Swaps in a minibinder against the transcriptional regulator MntR

Target, MntR: MTDDTTQPAPHEGAERFNQARAAQSVAVLEDYAEMIDDLIAELGEARITDIAARMGVTHPTAIKAVGRLKREGLAMSRPYRGVFLTEAGAALAARVRARHRVVVDLLVAVGVPQDTAEIDAEGLEHHVSDVTLRAFEAFLRRA

Starting binder: RRTRAERRRDFARVLRERAGFTDAEIDAVLDAAEAGDLRLFWQALGPFNREMRRRGHGFNPSRENRRYLAYLLAPD

Modelled complex:
């Protein structure tokens, strides 16, 4: 069924796409938490300029995203030390990594090449329910 | 398996074809990777990450950058 495939006018489609991309979502929050954890492990610190470059966003966008993480209790910042994760933020980063691995392994198990599986998992993993994730894990254990 | 030189050429092609990098921009990325300068590498890839985000990819460019670095530095 293609009822929801009615195409908007070209400029309306671009605006809707940009608005959806600009909207803060749980997926964005998770990506930032994992990335901040990565930066700290790699560089010893996570500065706003590093975050912006790594995520491919502007400096103000990175500031806004970090602000959201701080409001959610997932990150903190210190003068001259940059951004770091709280215990809750580190736990979130760990969950995101574990989920990514399961989704990639599932895709590889059904025949998707590794490089493609990594890319596809990136787009899928934030939408995989706990029930689905557990089913994937059970399949991988018995396959 | 592929040599380091072949992997550098592969990645240069990706940067050029997917994000329109100039040769100078490509050299900056590859030189930073070879030098082990992670901060410079991530910063040099910033325009690539911005272009991928503009194309509407909802993926994690940070994770992709790590994969590219691992590819470039893999043993022969």
């Amino acid at each position: 069924m293609t009822d929801d495939t009615t195409q908007p006018a070209p400029h309306e489609g671009a605006e809707r796409f940009n608005q959806a991309r600009a909207a803060q979502s749980v997926a964005v929050l998770e990506d930032y938490a994992e990335m901040i954890d990565d930066l700290i492990a790699e560089l010893g610190e996570a500065r706003i300029t590093d975050i912006a470059a790594r995520m491919g966003v502007t400096h103000p966008t990175a500031i806004k995203a970090v602000g959201r993480l701080k409001r959610e209790g997932l990150a903190m910042s210190r003068p001259y030390r940059g951004v770091f994760l709280t215990e809750a933020g580190a736990a979130l980063a760990a969950r995101v990594r574990a989920r990514h691995r399961v989704v990639v392994d599932l895709l590889v198990a059904v025949g998707v090449p590794q490089d493609t599986a990594e890319i596809d998992a990136e787009g899928l993993e934030h939408h995989v329910s706990d029930v689905t994730l557990r089913a994937f894990e059970a399949f991988l254990r018995r396959a | 398996r592929r040599t380091r030189a072949e992997r550098r050429r592969d990645f240069a092609r990706v940067l050029r074809e997917r994000a329109g990098f100039t040769d100078a921009e490509i050299d900056a990325v590859l030189d930073a990777a070879e030098a082990g300068d992670l901060r410079l590498f991530w910063q040099a890839l910033g325009p690539f990450n911005r272009e991928m985000r503009r194309r509407g990819h909802g993926f994690n460019p940070s994770r992709e950058n790590r994969r590219y670095l691992a590819y470039l530095l893999a043993p022969d």

All structures and outcomes here are computed rather than measured, with each effect judged by comparing modelled interfaces.

1. What does the swap R63→A, in the binder's helix 4, do to the starting design? Prediction: The variant is predicted to bind worse. R63 forms salt bridges with target E34, E122 and E125, and both hydrogen-bonds to and rests against target H100. Alanine has neither the charge nor the reach for this acidic patch, which may be why the variant cannot be placed reliably on the target. The starting design remains the template, the best design so far, on which new swaps are made.

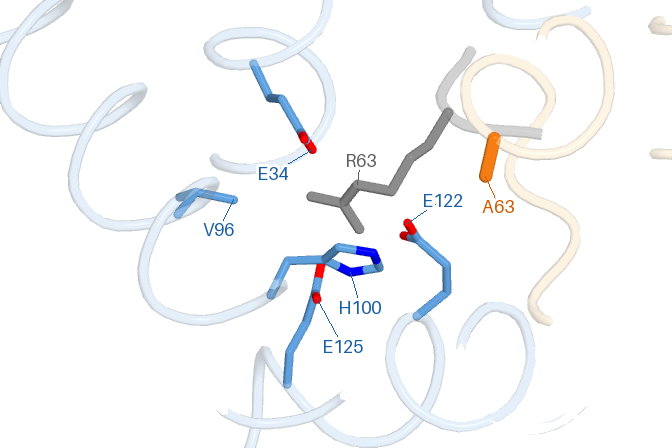
R63→A, with the old side chain in gray, the new one in orange, and target E34, H100, E122 and E125 in blue. Throughout, dashed lines are the polar contacts of just the one model drawn; some don't hold up in repeat predictions, and the text doesn't count them.

2. How does S62→Y, in helix 4, affect the design? Prediction: It is predicted to boost binding. Tyrosine keeps serine's contacts with target M35 and R54, including the hydrogen bond to R54, and adds packing and a hydrogen bond with target D38. The ring probably helps by carrying a hydroxyl farther out. Elsewhere, binder N60 gains a hydrogen bond to target D31, binder W42 loses one to target E42, and binder R50 leaves target G56. This variant becomes the template.

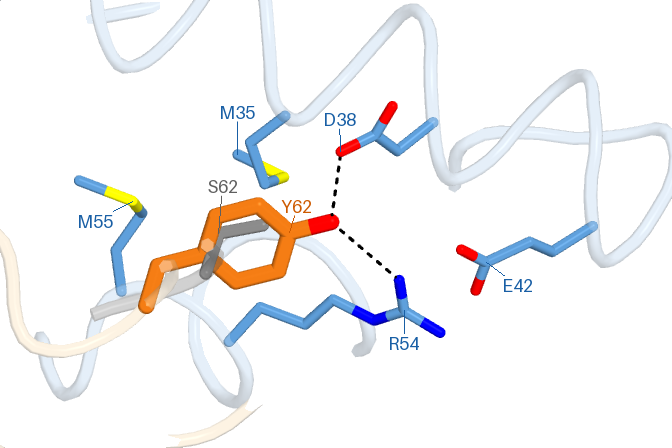
S62→Y beside target M35, D38 and R54.

3. What happens with F59→M/Y62→R/R63→I, spanning helix 4 and the loop before it? Prediction: The variant is expected to be a much weaker binder. F59 has no lasting target contact, but the other swaps remove the ring lying against target M35 and R54 and the charge facing the acidic patch. Either loss could explain why no convincing complex emerges.

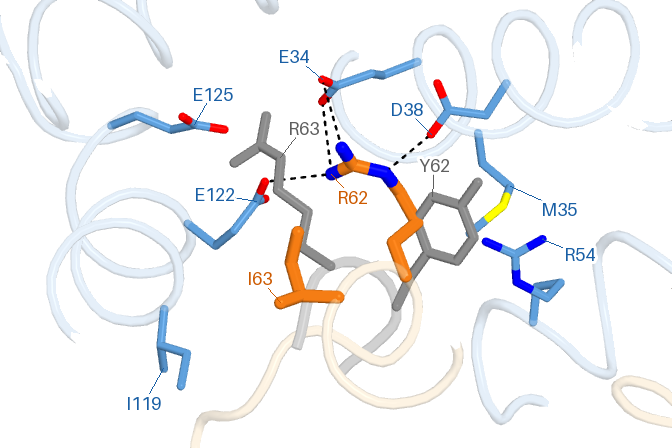
Y62→R and R63→I with target E34, M35, D38, R54 and E122.

4. What about G58→Q/F59→W/R66→H, in the same loop and helix? Prediction: The combination is predicted to be very damaging, and its position on the target is uncertain. Neither loop residue touches the target steadily in the template, whereas R66 pairs with target D38. Histidine, shorter and mostly neutral, would replace that salt bridge poorly, though the bulkier loop could also be responsible.

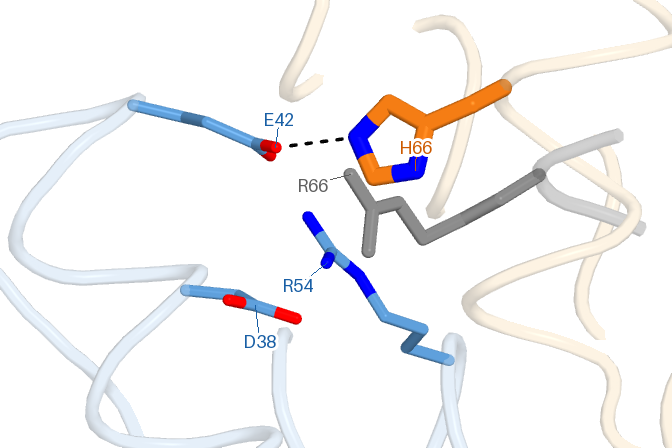
R66→H near target D38, E42 and R54.

5. What comes of R53→L, in helix 3? Prediction: It is predicted to diminish binding sharply. R53 leans on target V57 without forming a salt bridge. Leucine might seem a natural partner for valine, yet the variant finds no dependable placement. The contacts do not explain so large an effect.

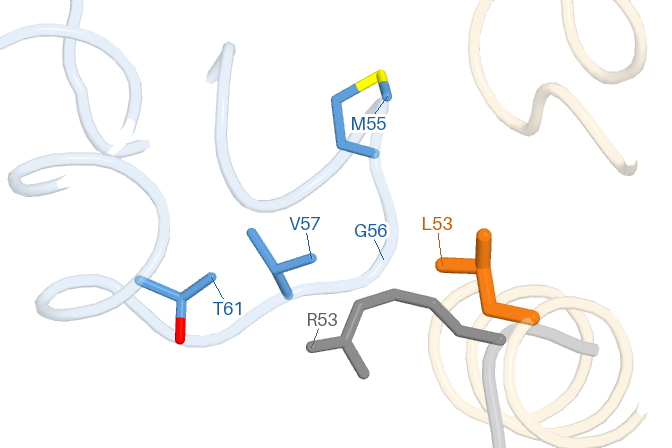
R53→L, overlaid on the template's pose, near target M55, G56 and V57.

6. How does the binder respond to N49→K, also in helix 3? Prediction: It is predicted to bind far worse, with no well-defined complex. N49 sits against target G56, close to target R54. A longer, positive side chain may be unwelcome so near that arginine.

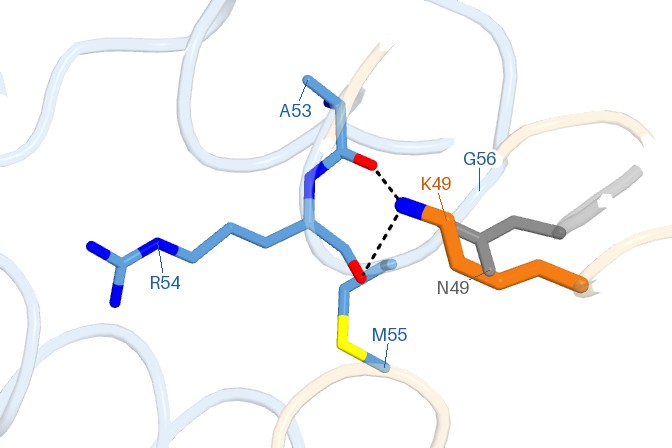
N49→K alongside target A53, R54, M55 and G56.

7. What does reversing a helix 4 charge with R66→E do? Prediction: The swap is predicted to be very harmful. It replaces the salt-bridge partner of target D38 with another acid. Repulsion is a plausible cause, although the modelled complex is too uncertain to show it.

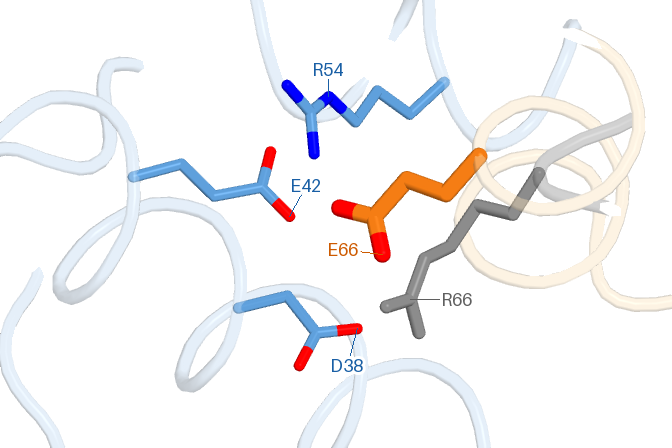
R66→E, overlaid on the template's pose, with target D38, E42 and R54.

8. How does R39→Q/R53→P/N60→H, in helix 3 and the following loop, fare? Prediction: A far weaker binder is expected, with no trustworthy placement. In the template, R39 forms salt bridges with target E45 and D50, R53 touches target V57, and N60 hydrogen-bonds to target D31 and E122. Glutamine lacks the charge and proline may disrupt the helix, but the effects cannot be separated.

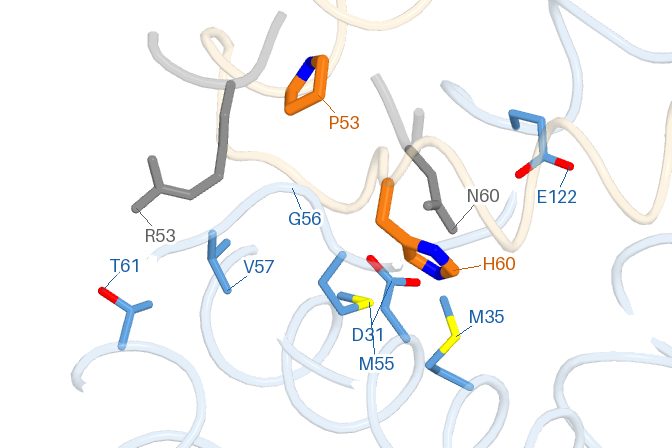
N60→H and R53→P with target D31, V57 and E122.

9. What is the effect of R39→D/R53→W/R67→Y, across helices 3 and 4? Prediction: Together they are predicted to diminish binding greatly. Aspartate would face the like charges of target E45 and D50, tryptophan brings bulk beside target V57, and tyrosine gives up R67's salt bridge to target D115. The resulting arrangement is unreliable, and no single swap can be blamed.

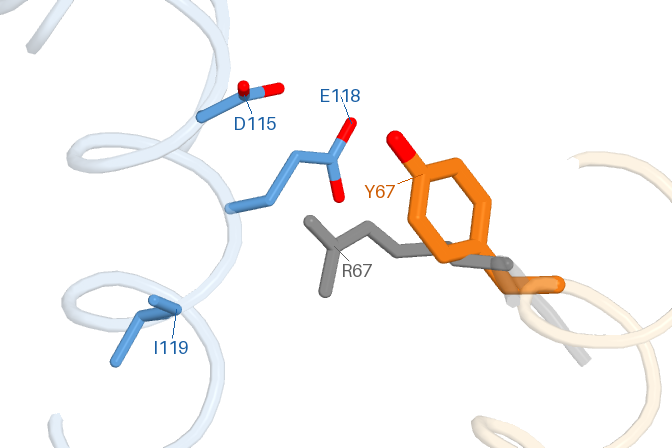
R67→Y, overlaid on the template's pose, by target D115, E118 and I119.

10. What does R67→N, in helix 4, do by itself? Prediction: It is predicted to be severely damaging. R67 pairs with target D115 and lies against target E118. Asparagine is neutral and may be too short to reach either, and the variant settles into no clear position.

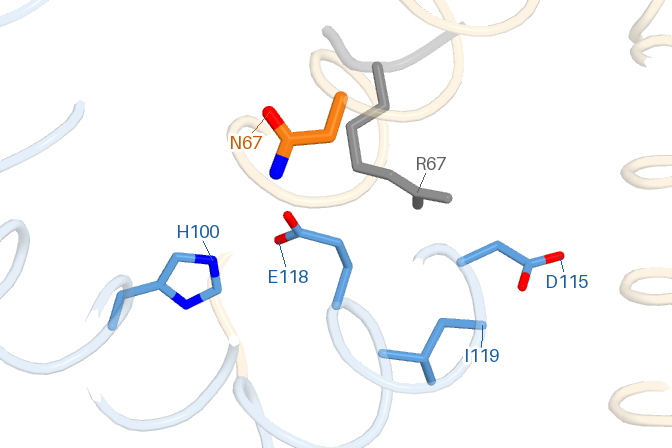
R67→N near target D115, E118 and I119.

11. How does the conservative swap R53→K, in helix 3, turn out? Prediction: The variant is predicted to bind much worse and cannot be positioned with confidence. Lysine keeps the charge, so charge alone seems insufficient. Arginine's shape or hydrogen-bonding ability may matter, but its contact with target V57 does not reveal how.

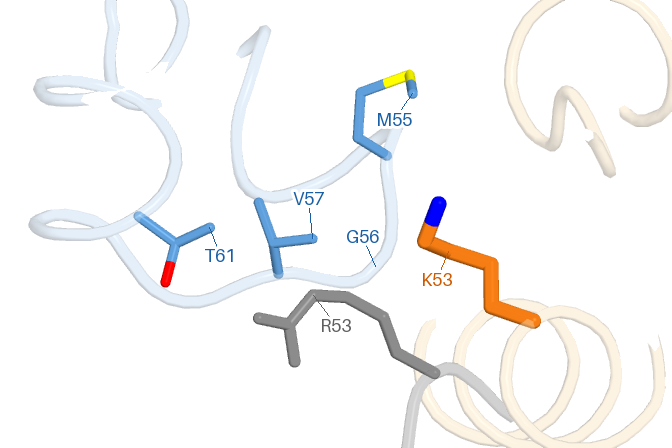
R53→K beside target M55, G56 and V57.

12. What follows from Y71→R, farther along helix 4? Prediction: The swap is predicted to be helpful. Y71 makes no consistent contact with the target, while arginine forms a salt bridge with target D115. A long, positive side chain appears to suit this acidic edge of the site. The template now carries Y62 and R71.

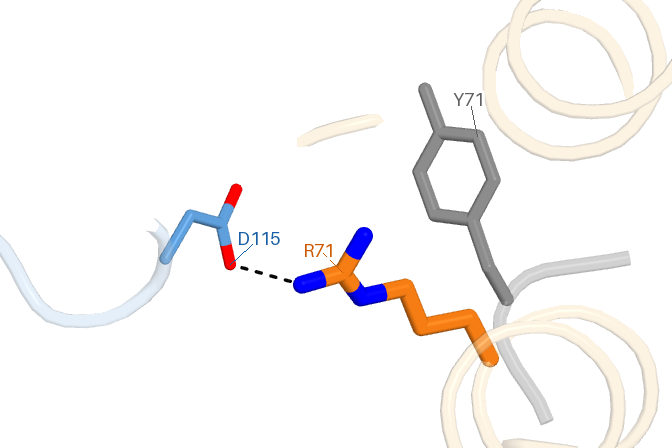
Y71→R with target D115.

13. What does F59→L/Y62→F/R63→E do in helix 4 and the preceding loop? Prediction: It is predicted to be highly harmful, leaving no credible complex. F59 only grazes target E122. Phenylalanine lacks the hydroxyl of Y62, which hydrogen-bonds to target D38 and R54, and glutamate puts an acid where R63 pairs with target E34 and E125. The charge reversal is a likely contributor, though it is not tested alone.

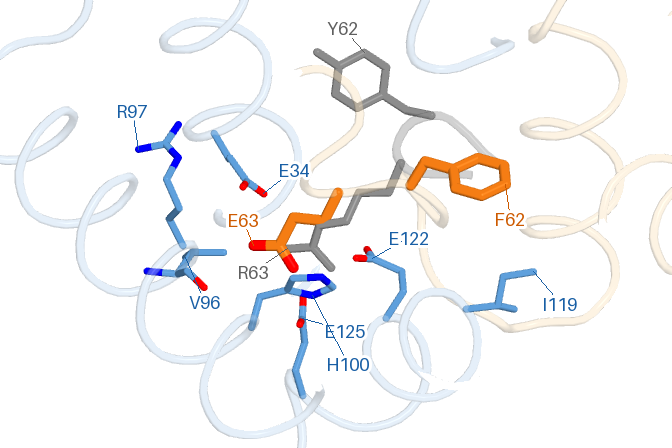
R63→E and Y62→F with target E34, H100, E122 and E125.

14. How does E64→V, in helix 4, compare with the template? Prediction: It is expected to be a weaker binder. E64 has no steady partner on the target, while valine nestles against target I119, so the contacts do not account for the result. Valine's poorer fit to a helical backbone is one possibility.

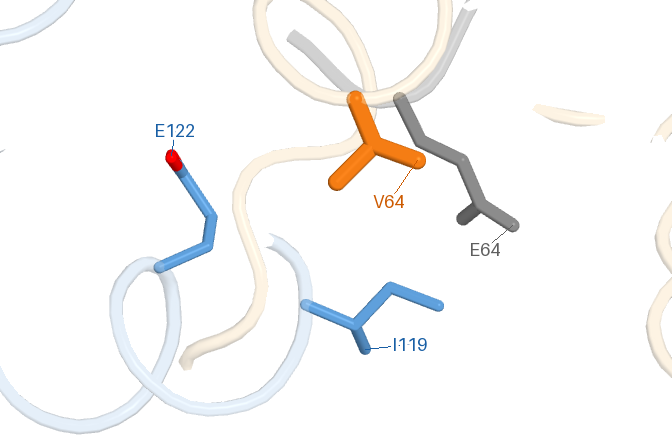
E64→V near target I119 and E122.

15. What happens with N49→Q/N60→I/R67→Y, in helix 3, the loop and helix 4? Prediction: The variant is predicted to bind far better. Y67 trades arginine's salt bridge with target E118 for a hydrogen bond to target D115, and lies against both acids. The lost charge may matter less with binder R71 nearby. Q49 and I60 make no steady contacts, giving up N49's hydrogen bonds to the backbone of target A53 and R54 and N60's to target D31. Meanwhile, binder Q43 gains a hydrogen bond to target D50, and binder R50 and F59 meet target V57 and G56, respectively. Binder L38 and R39 leave target L43. No swap can take the credit alone, and all three enter the template.

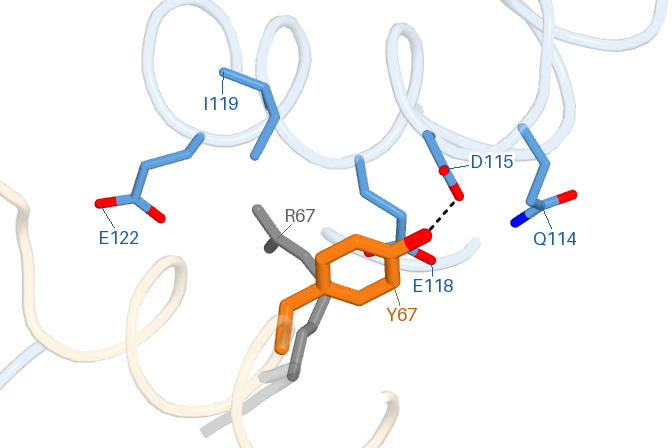
R67→Y among target Q114, D115, E118 and I119.

16. What does R50→T, in helix 3, change? Prediction: It is predicted to diminish binding. R50 stretches along target G56, V57 and T58, whereas threonine only brushes G56, suggesting that length matters. The binder shifts, and its Q43, F59 and P61 lose their respective contacts with target D50, G56 and E122. New contacts from binder L38, Q49 and R53 apparently do not compensate, and the template keeps R50.

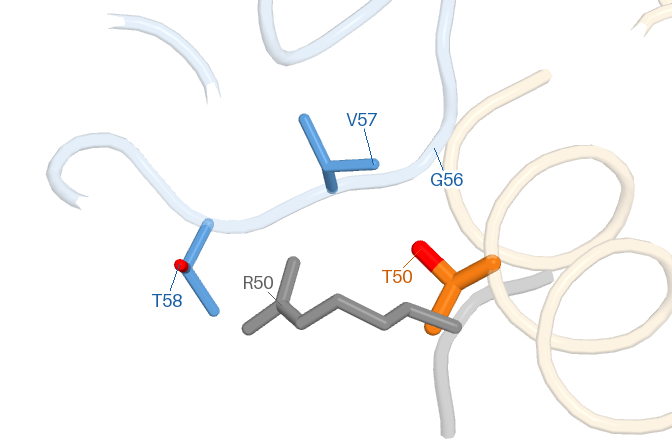
R50→T beside target G56, V57 and T58.

The best design overall is variant 15, which carries N49→Q/N60→I/S62→Y/R67→Y/Y71→R and is predicted to bind far better than the start, with a confidently modelled interface.

Final binder: RRTRAERRRDFARVLRERAGFTDAEIDAVLDAAEAGDLRLFWQALGPFQREMRRRGHGFIPYRENRYYLARLLAPD

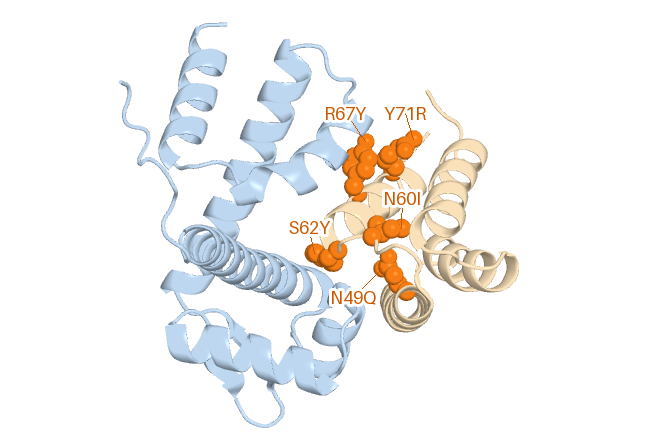
The final complex, with the target in pale blue, the binder in pale orange and the side chains that differ from the start as orange spheres.

What does MntR want from a binder? The predictions favor a helix 4 that meets the target's acidic surface with arginines and tyrosines. In the final design, binder R63 pairs with target E34, E122 and E125, binder R66 with target E34 and D38, and binder R71 with target D115. The tyrosines combine packing with hydrogen bonds: Y62 at target M35, D38 and R54, and Y67 at target D115 and E118, although Y67 is supported only as part of a combination.

On helix 3, the predictions favor a long arginine at 50 to lie along target G56 to T58, and arginine at 53 for reasons the contacts leave open. Binder R39 complements target E45 and D50, but is never swapped alone. The predictions argue against acids facing the target's acids, short side chains at binder positions 50, 63 and 67, lysine at 49, valine at 64, and even a conservative replacement of R53.